The binder covers a mostly helical surface of holo-[acyl-carrier-protein] synthase from Gammaproteobacteria, where charged side chains surround hydrophobic ones. All structures and binding outcomes here come from computation, not measurement.

Target sequence: MIVGTGIDLVQISRIEQVYEKRGERFASHVLHAAEFAEYEKSLYKGRLLAKRFAVKEAATKALGTGQARRVLLRHFYIQHDEHGKPLLMADGEADRLCKELGINSMHVSIADENEYAIASVILERSP

Starting binder: MEVLMFDPDGFEAIIEGDDLFILITMNSDGEINVRLLDDDEEDEEKVEKILKEAKKFAEKLLEEEEEEEEEEEQ

Folding the sequences together gives this model.
Amino acid sequence: MIVGTGIDLVQISRIEQVYEKRGERFASHVLHAAEFAEYEKSLYKGRLLAKRFAVKEAATKALGTGQARRVLLRHFYIQHDEHGKPLLMADGEADRLCKELGINSMHVSIADENEYAIASVILERSP
Amino acid sequence: MEVLMFDPDGFEAIIEGDDLFILITMNSDGEINVRLLDDDEEDEEKVEKILKEAKKFAEKLLEEEEEEEEEEEQ
């Protein structure tokens, strides 16, 4: 059963502007600690942040965020399987809310082209 | 309040106040939502105050955007 869906479209340069103004302080509010190794290696840090921002906003929308101030972007993180497929993970308040809603499967798709990043998230409760 | 990013087309903004990052969005019904990107603040009264200030700030930005559009049409 699908519990929620979310989509977010982000203009990459707008997130790059925030990164230019605030640097790693902003990055630490977008990224989970598990994502810092990838961030540190990236040649295009602002672009990476924009894609993660889009994913995490889509995930937050999929939860149905009347309580948006308690679910933080860094409560989500992306890992990859051995084929490079992104896997959406949660901890903190995001994980707590998922458990409260019976969500046990999270699906993510990410695409970017030129100026935009887009992310789609589907949250499921499977028997 | 300092504006770090503002997208008038979708009405989305990232602002900073009292060292807190605040995300401002507007849904399709025209409702402005504000939330913190920061979890370090434990003082709920300070959080509530800053979010109220951010919402007023966002409403002012929207009002000023509407006024500028009316003036350009005249």

Each variant edits the binder and is compared with the reference, the best design so far.

Should E12F/L23K go into affinity maturation, given that E12 grazes target F53 and L23 rests against it? No; it is predicted to undermine binding. No reliable binding mode emerges. Lysine may place a charge where the aromatic ring favors a hydrocarbon, though either edit could be responsible.

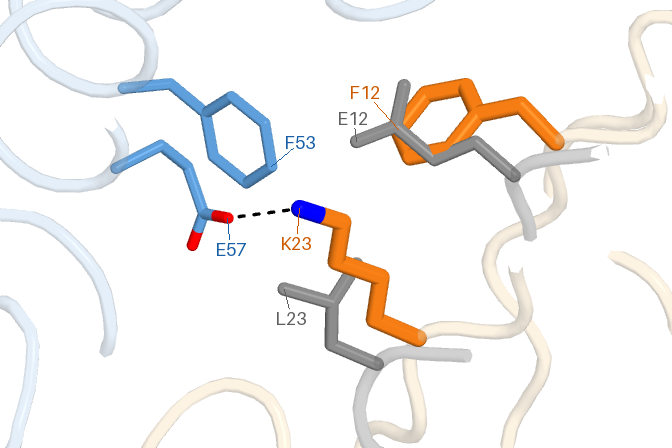
E12F/L23K near target F53 and E57, with old side chains gray, new ones orange and target residues blue. In every panel, a dashed line is a polar contact in that particular model; the text follows the consensus of the predictions, so the two can differ.

Is E16Q/L23F stronger, weaker or unchanged, when E16 forms salt bridges with target R22 and R25, and L23 meets target F53? Much weaker, by prediction, with no dependable placement. Glutamine gives up the charge that suits the arginines, and phenylalanine may be too bulky; the effects cannot be separated.

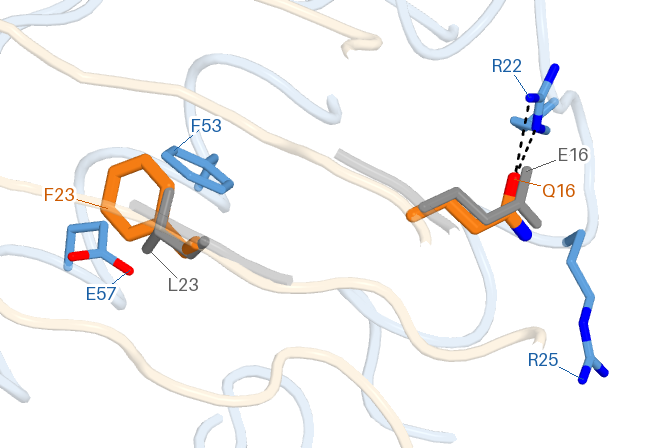
E16Q/L23F with target R22, R25, F53 and E57.

Is G10Q/N33V harmful or helpful, where neither loop residue G10 nor strand residue N33 keeps contact with the target? Helpful, in the model, and it becomes the reference. Q10 lies against target L9 and hydrogen-bonds to its backbone, while V33 stays out of contact. The new bond may help, but so may valine's preference for strands.

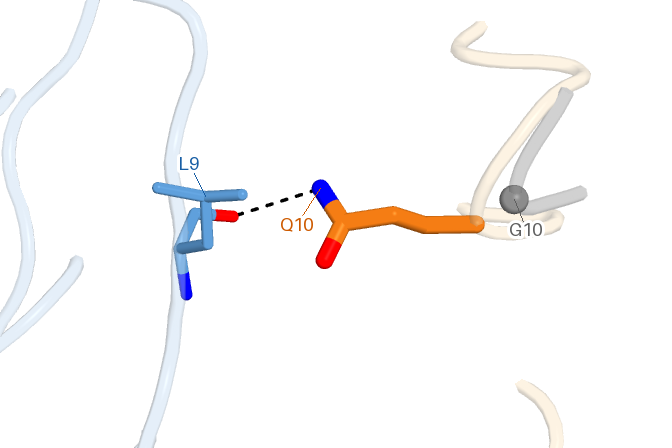
G10Q beside target L9.

Can I order D38Q without losing binding, when loop residue D38 touches and hydrogen-bonds to target H29? Yes, predicted binding improves, and the edit joins the reference. Q38 still touches H29 without the hydrogen bond, and binder L37 loses contact with that histidine. The contacts do not explain the gain, though a neutral amide may be easier to bury than an acid.

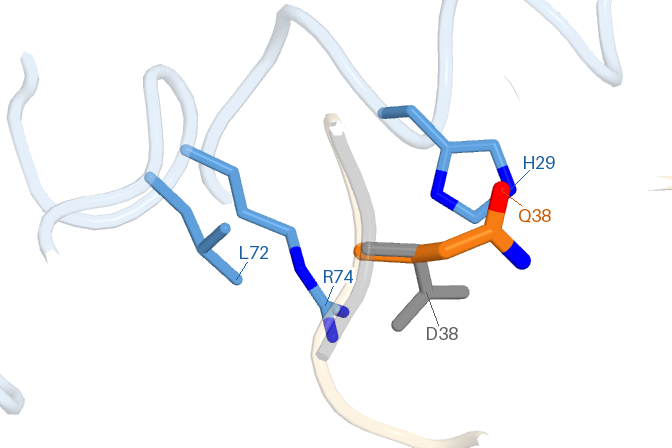
D38Q with target H29, L72 and R74.

Does E16R belong in affinity maturation, given that E16, on the second strand, leans on target R22 and pairs with both R22 and R25? No; modelled binding falls sharply, and the binder's position becomes uncertain. A positive side chain facing these arginines probably turns attraction into repulsion.

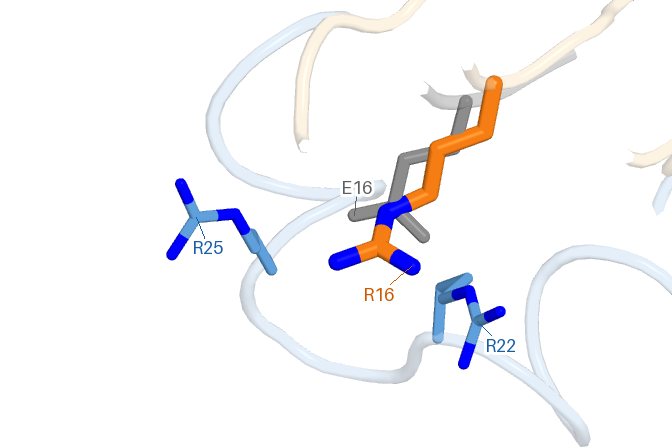
E16R facing target R22 and R25.

Which bin fits M5L/F21D, stronger, weaker or unchanged, when M5 touches target R14 and V18, and F21 nestles among target R22, R25, F26 and H29? Far weaker, as computed, with no trustworthy pose. Aspartate probably cannot replace a ring that covers the arginines' hydrocarbon stems and their aromatic neighbors, although M5L may contribute.

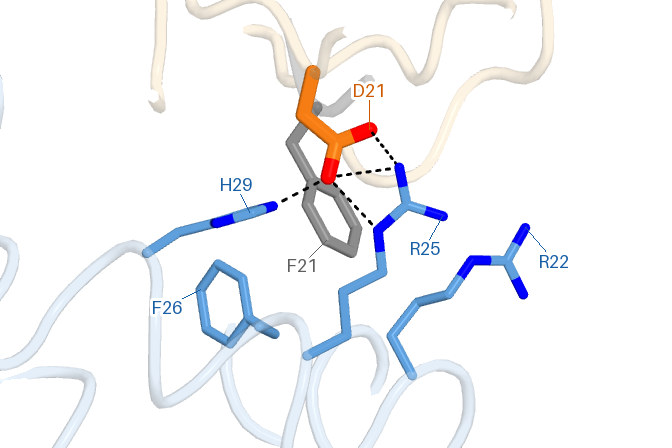
F21D among target R22, R25, F26 and H29.

Does F6G/E16D harm or help, given F6's backbone hydrogen bond to target R14 and E16's salt bridges to target R22 and R25? The prediction is harm. G6 keeps the backbone bond, and D16 holds R22 but loses R25. Aspartate seems too short to reach both, and glycine may also loosen the first strand.

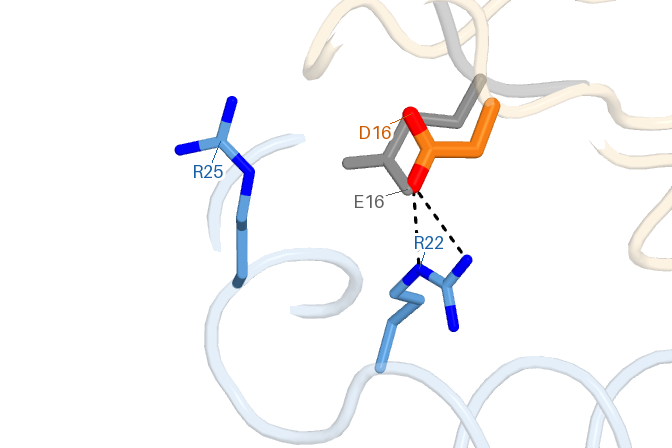
E16D with target R22 and R25.

Is P8Y/Q38I safe to order, when loop residue P8 only brushes target R14 and Q38 rests on target H29? No, a large drop in binding is expected. Y8 finds no lasting contact. I38 still touches H29, binder L37 returns to it, and binder D19 gains a backbone hydrogen bond to target R25. These contacts leave the drop unexplained; perhaps proline was shaping its loop.

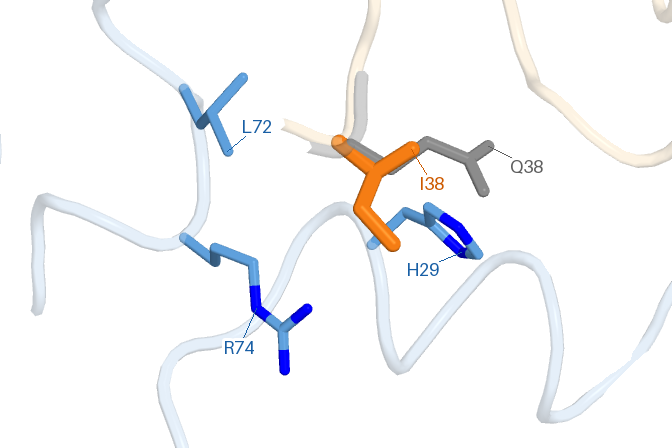
Q38I with target H29, L72 and R74.

Should F6A/Q38E enter affinity maturation, where F6 bonds through its backbone to target R14 and Q38 touches target H29? No; computed binding weakens. A6 keeps its bond, E38 touches and hydrogen-bonds to H29, and binder L37 regains H29. Position 38 again resembles the original aspartate, so the restored charge may be a cost, as may the missing ring at position 6.

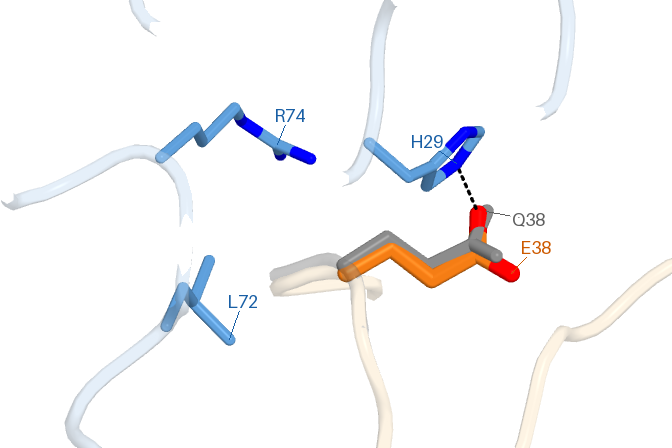
Q38E with target H29, L72 and R74.

Is L4Q stronger, weaker or unchanged, given that first-strand L4 lies against target V18 and R22 and makes a backbone hydrogen bond to target K21? It is predicted to be much weaker. Q4 still meets V18 and R22, but the bond to K21 disappears. A polar amide probably sits poorly on this hydrocarbon surface.

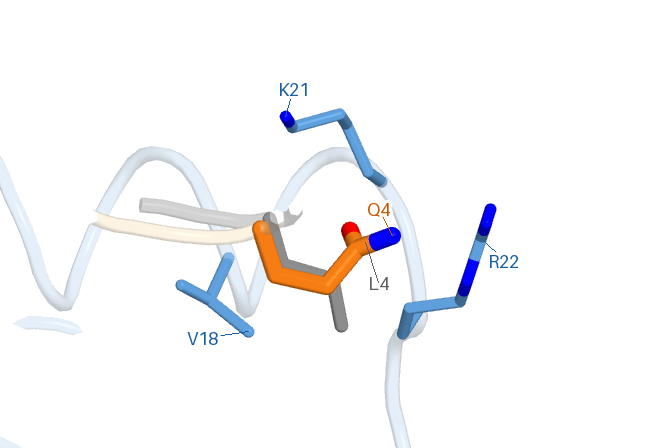
L4Q with target V18, K21 and R22.

Is E2R/L23I harmful or helpful, when E2 forms a salt bridge with target R22 and L23 touches target F53? Harmful, the model suggests. R2 puts a positive charge near R22, while I23 reaches target E57 and L73 as well as F53. Repulsion is a plausible cause, but isoleucine's own effect is unknown.

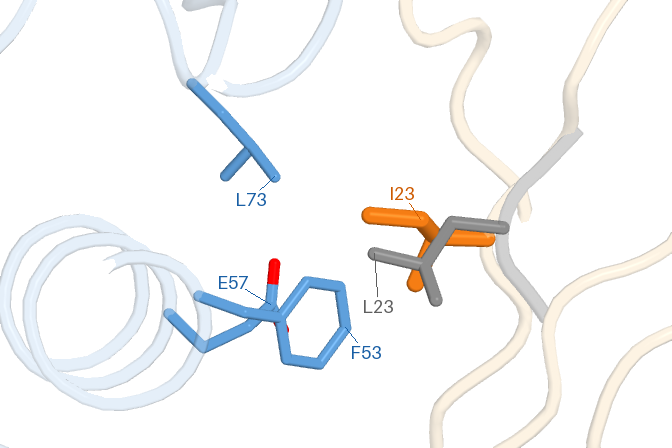
L23I with target F53, E57 and L73.

Can I order L4G without worry, given L4's contacts with target V18, K21 and R22? No, predicted binding drops steeply, and no convincing complex forms. Glycine offers no side chain to cover V18. Together with L4Q, this suggests that the position needs hydrophobic bulk.

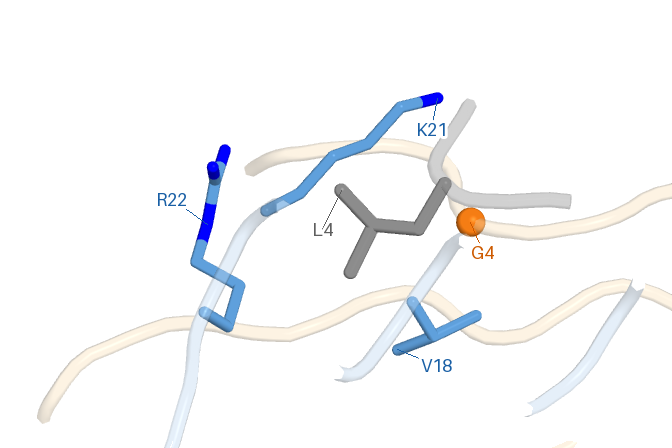
L4G, laid onto the earlier design's pose, with target V18, K21 and R22.

Should E12R go into affinity maturation, when second-strand E12 now rests on target F53, close to the acidic target residues D8 and E57? Yes; it is expected to boost binding and becomes the reference. R12 forms salt bridges with D8 and E57, hydrogen-bonds to the backbone of target L9, and keeps F53. Arginine apparently converts repulsion into attraction while its long stem still covers the ring.

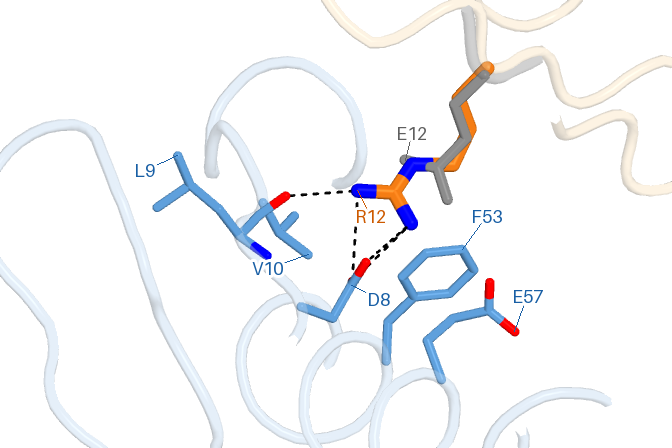
E12R with target D8, L9, V10, F53 and E57.

Does F6I sort as stronger, weaker or unchanged, given that F6 engages only target R14, through its backbone? Weaker, by computation. I6 keeps that hydrogen bond, so the contacts offer no explanation. Since the glycine and alanine variants also fared worse, the ring may support the binder's own fold.

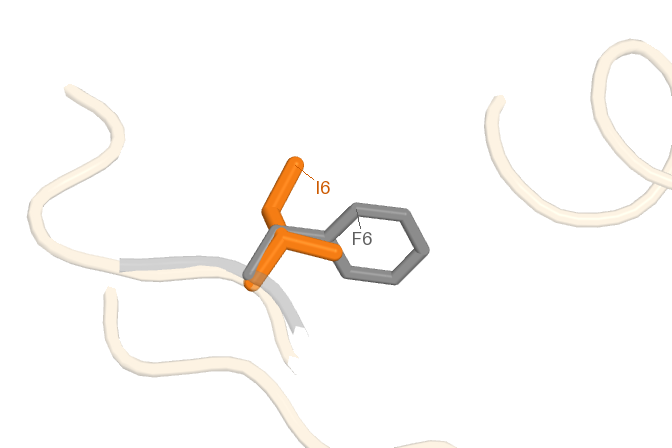
A close-up of F6I, with no target residue near enough to draw.

Does E2I/F21K harm or help, when E2 pairs with target R22 and F21 sits among target R22, R25, F26 and H29? It is predicted to do serious harm, leaving the binding mode unresolved. Isoleucine cannot form the salt bridge, and lysine would trade a ring for a positive charge beside arginines. Either could account for the loss.

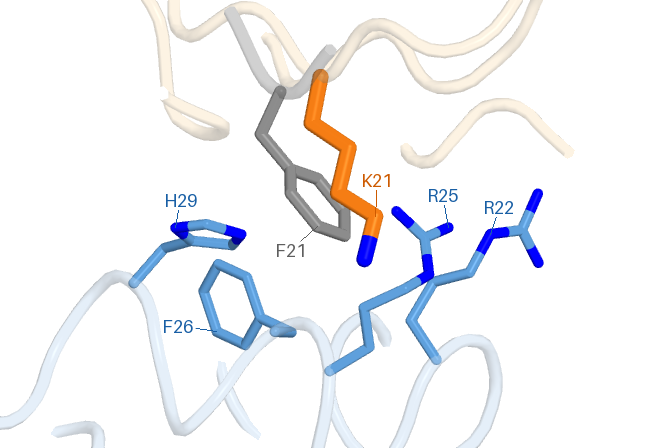
F21K, laid onto the earlier design's pose, with target R22, R25, F26 and H29.

Can I order D40Q without losing binding, when loop residue D40 just skims target H29? Yes, modelled binding holds about steady, and the reference stays. Q40 makes no persistent contact, so this position seems peripheral.

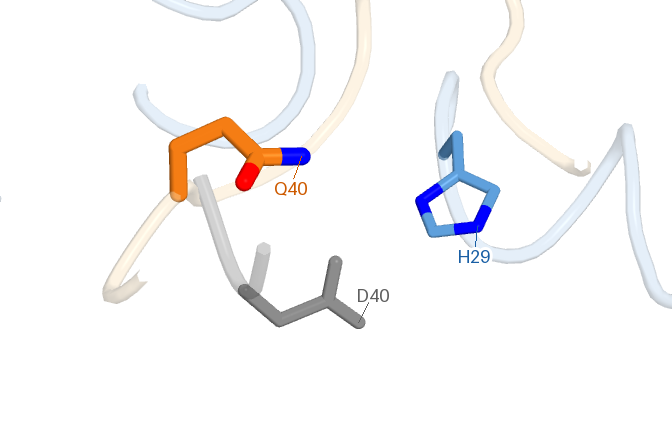
D40Q near target H29.

Does D43S merit affinity maturation, given that loop residue D43 has no regular target partner? It is optional; predicted binding hardly changes, and the edit is not kept. S43 also stays out of contact. Binder E44 gains a salt bridge with target R70, apparently with little net benefit.

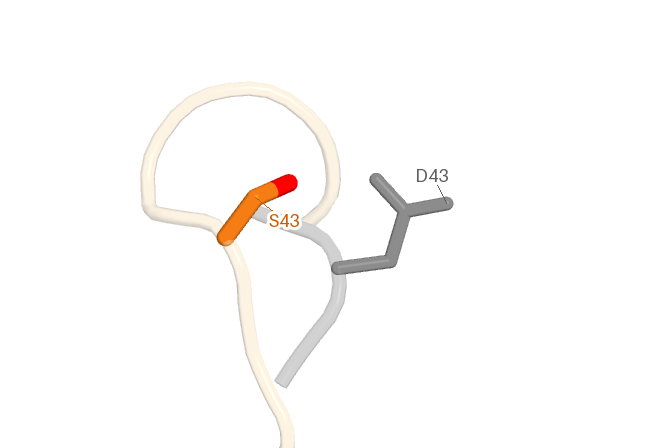
A close-up of D43S, with no target residue within drawing range.

Is K52A stronger, weaker or unchanged, when K52, in the binder's helix, has no stable target contact? Essentially unchanged in the prediction, so the reference stands. A52 is likewise off the interface, and alanine probably suits the helix well enough.

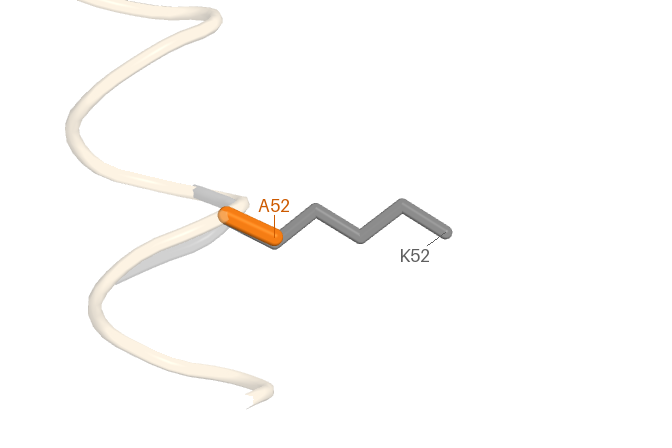
A close-up of K52A, with no target residue close enough to show.

The best design carries G10Q/E12R/N33V/D38Q. It is predicted to bind far better than the start, with a confidently modelled interface.

Final binder: MEVLMFDPDQFRAIIEGDDLFILITMNSDGEIVVRLLQDDEEDEEKVEKILKEAKKFAEKLLEEEEEEEEEEEQ

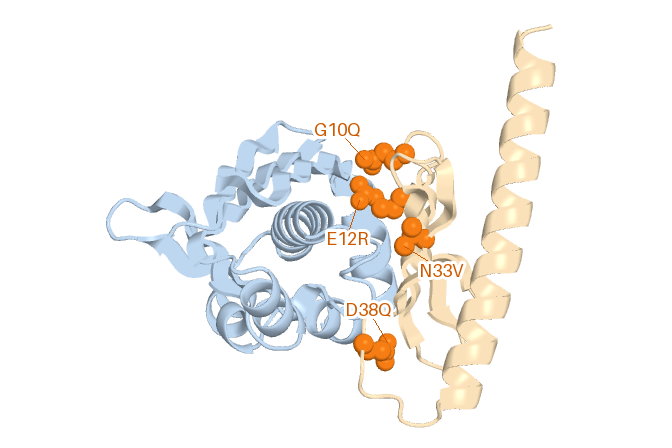
The final complex, with the target pale blue, the binder pale orange and the changed side chains as orange spheres.

What does this target want from a binder? The predictions favor a hydrophobic core with matching charges around it. Binder L4 and M5 cover target V18, I14 meets target V18, F26 and F53, L23 also meets F53, and F21 lies among target R22, R25, F26 and H29. Leucine at position 4 has the most direct support, while the case for F21 and L23 rests on paired edits.

On the basic side, the predictions favor glutamate at binder position 16, long enough to reach target R22 and R25, and probably an acid at position 2. On the acidic side, they favor arginine at binder position 12, facing target D8 and E57. Binder D7, R35 and D39 pair with target R14, E57 and R74 respectively, but remain untested.

They also favor keeping binder F6, glutamine at position 38 beside target H29, and Q10 together with V33. Binder positions 40, 43 and 52 tolerate the edits tried. The things to avoid are like charges facing each other, polar or tiny side chains in the hydrophobic core, and assuming that extra contacts mean stronger predicted binding.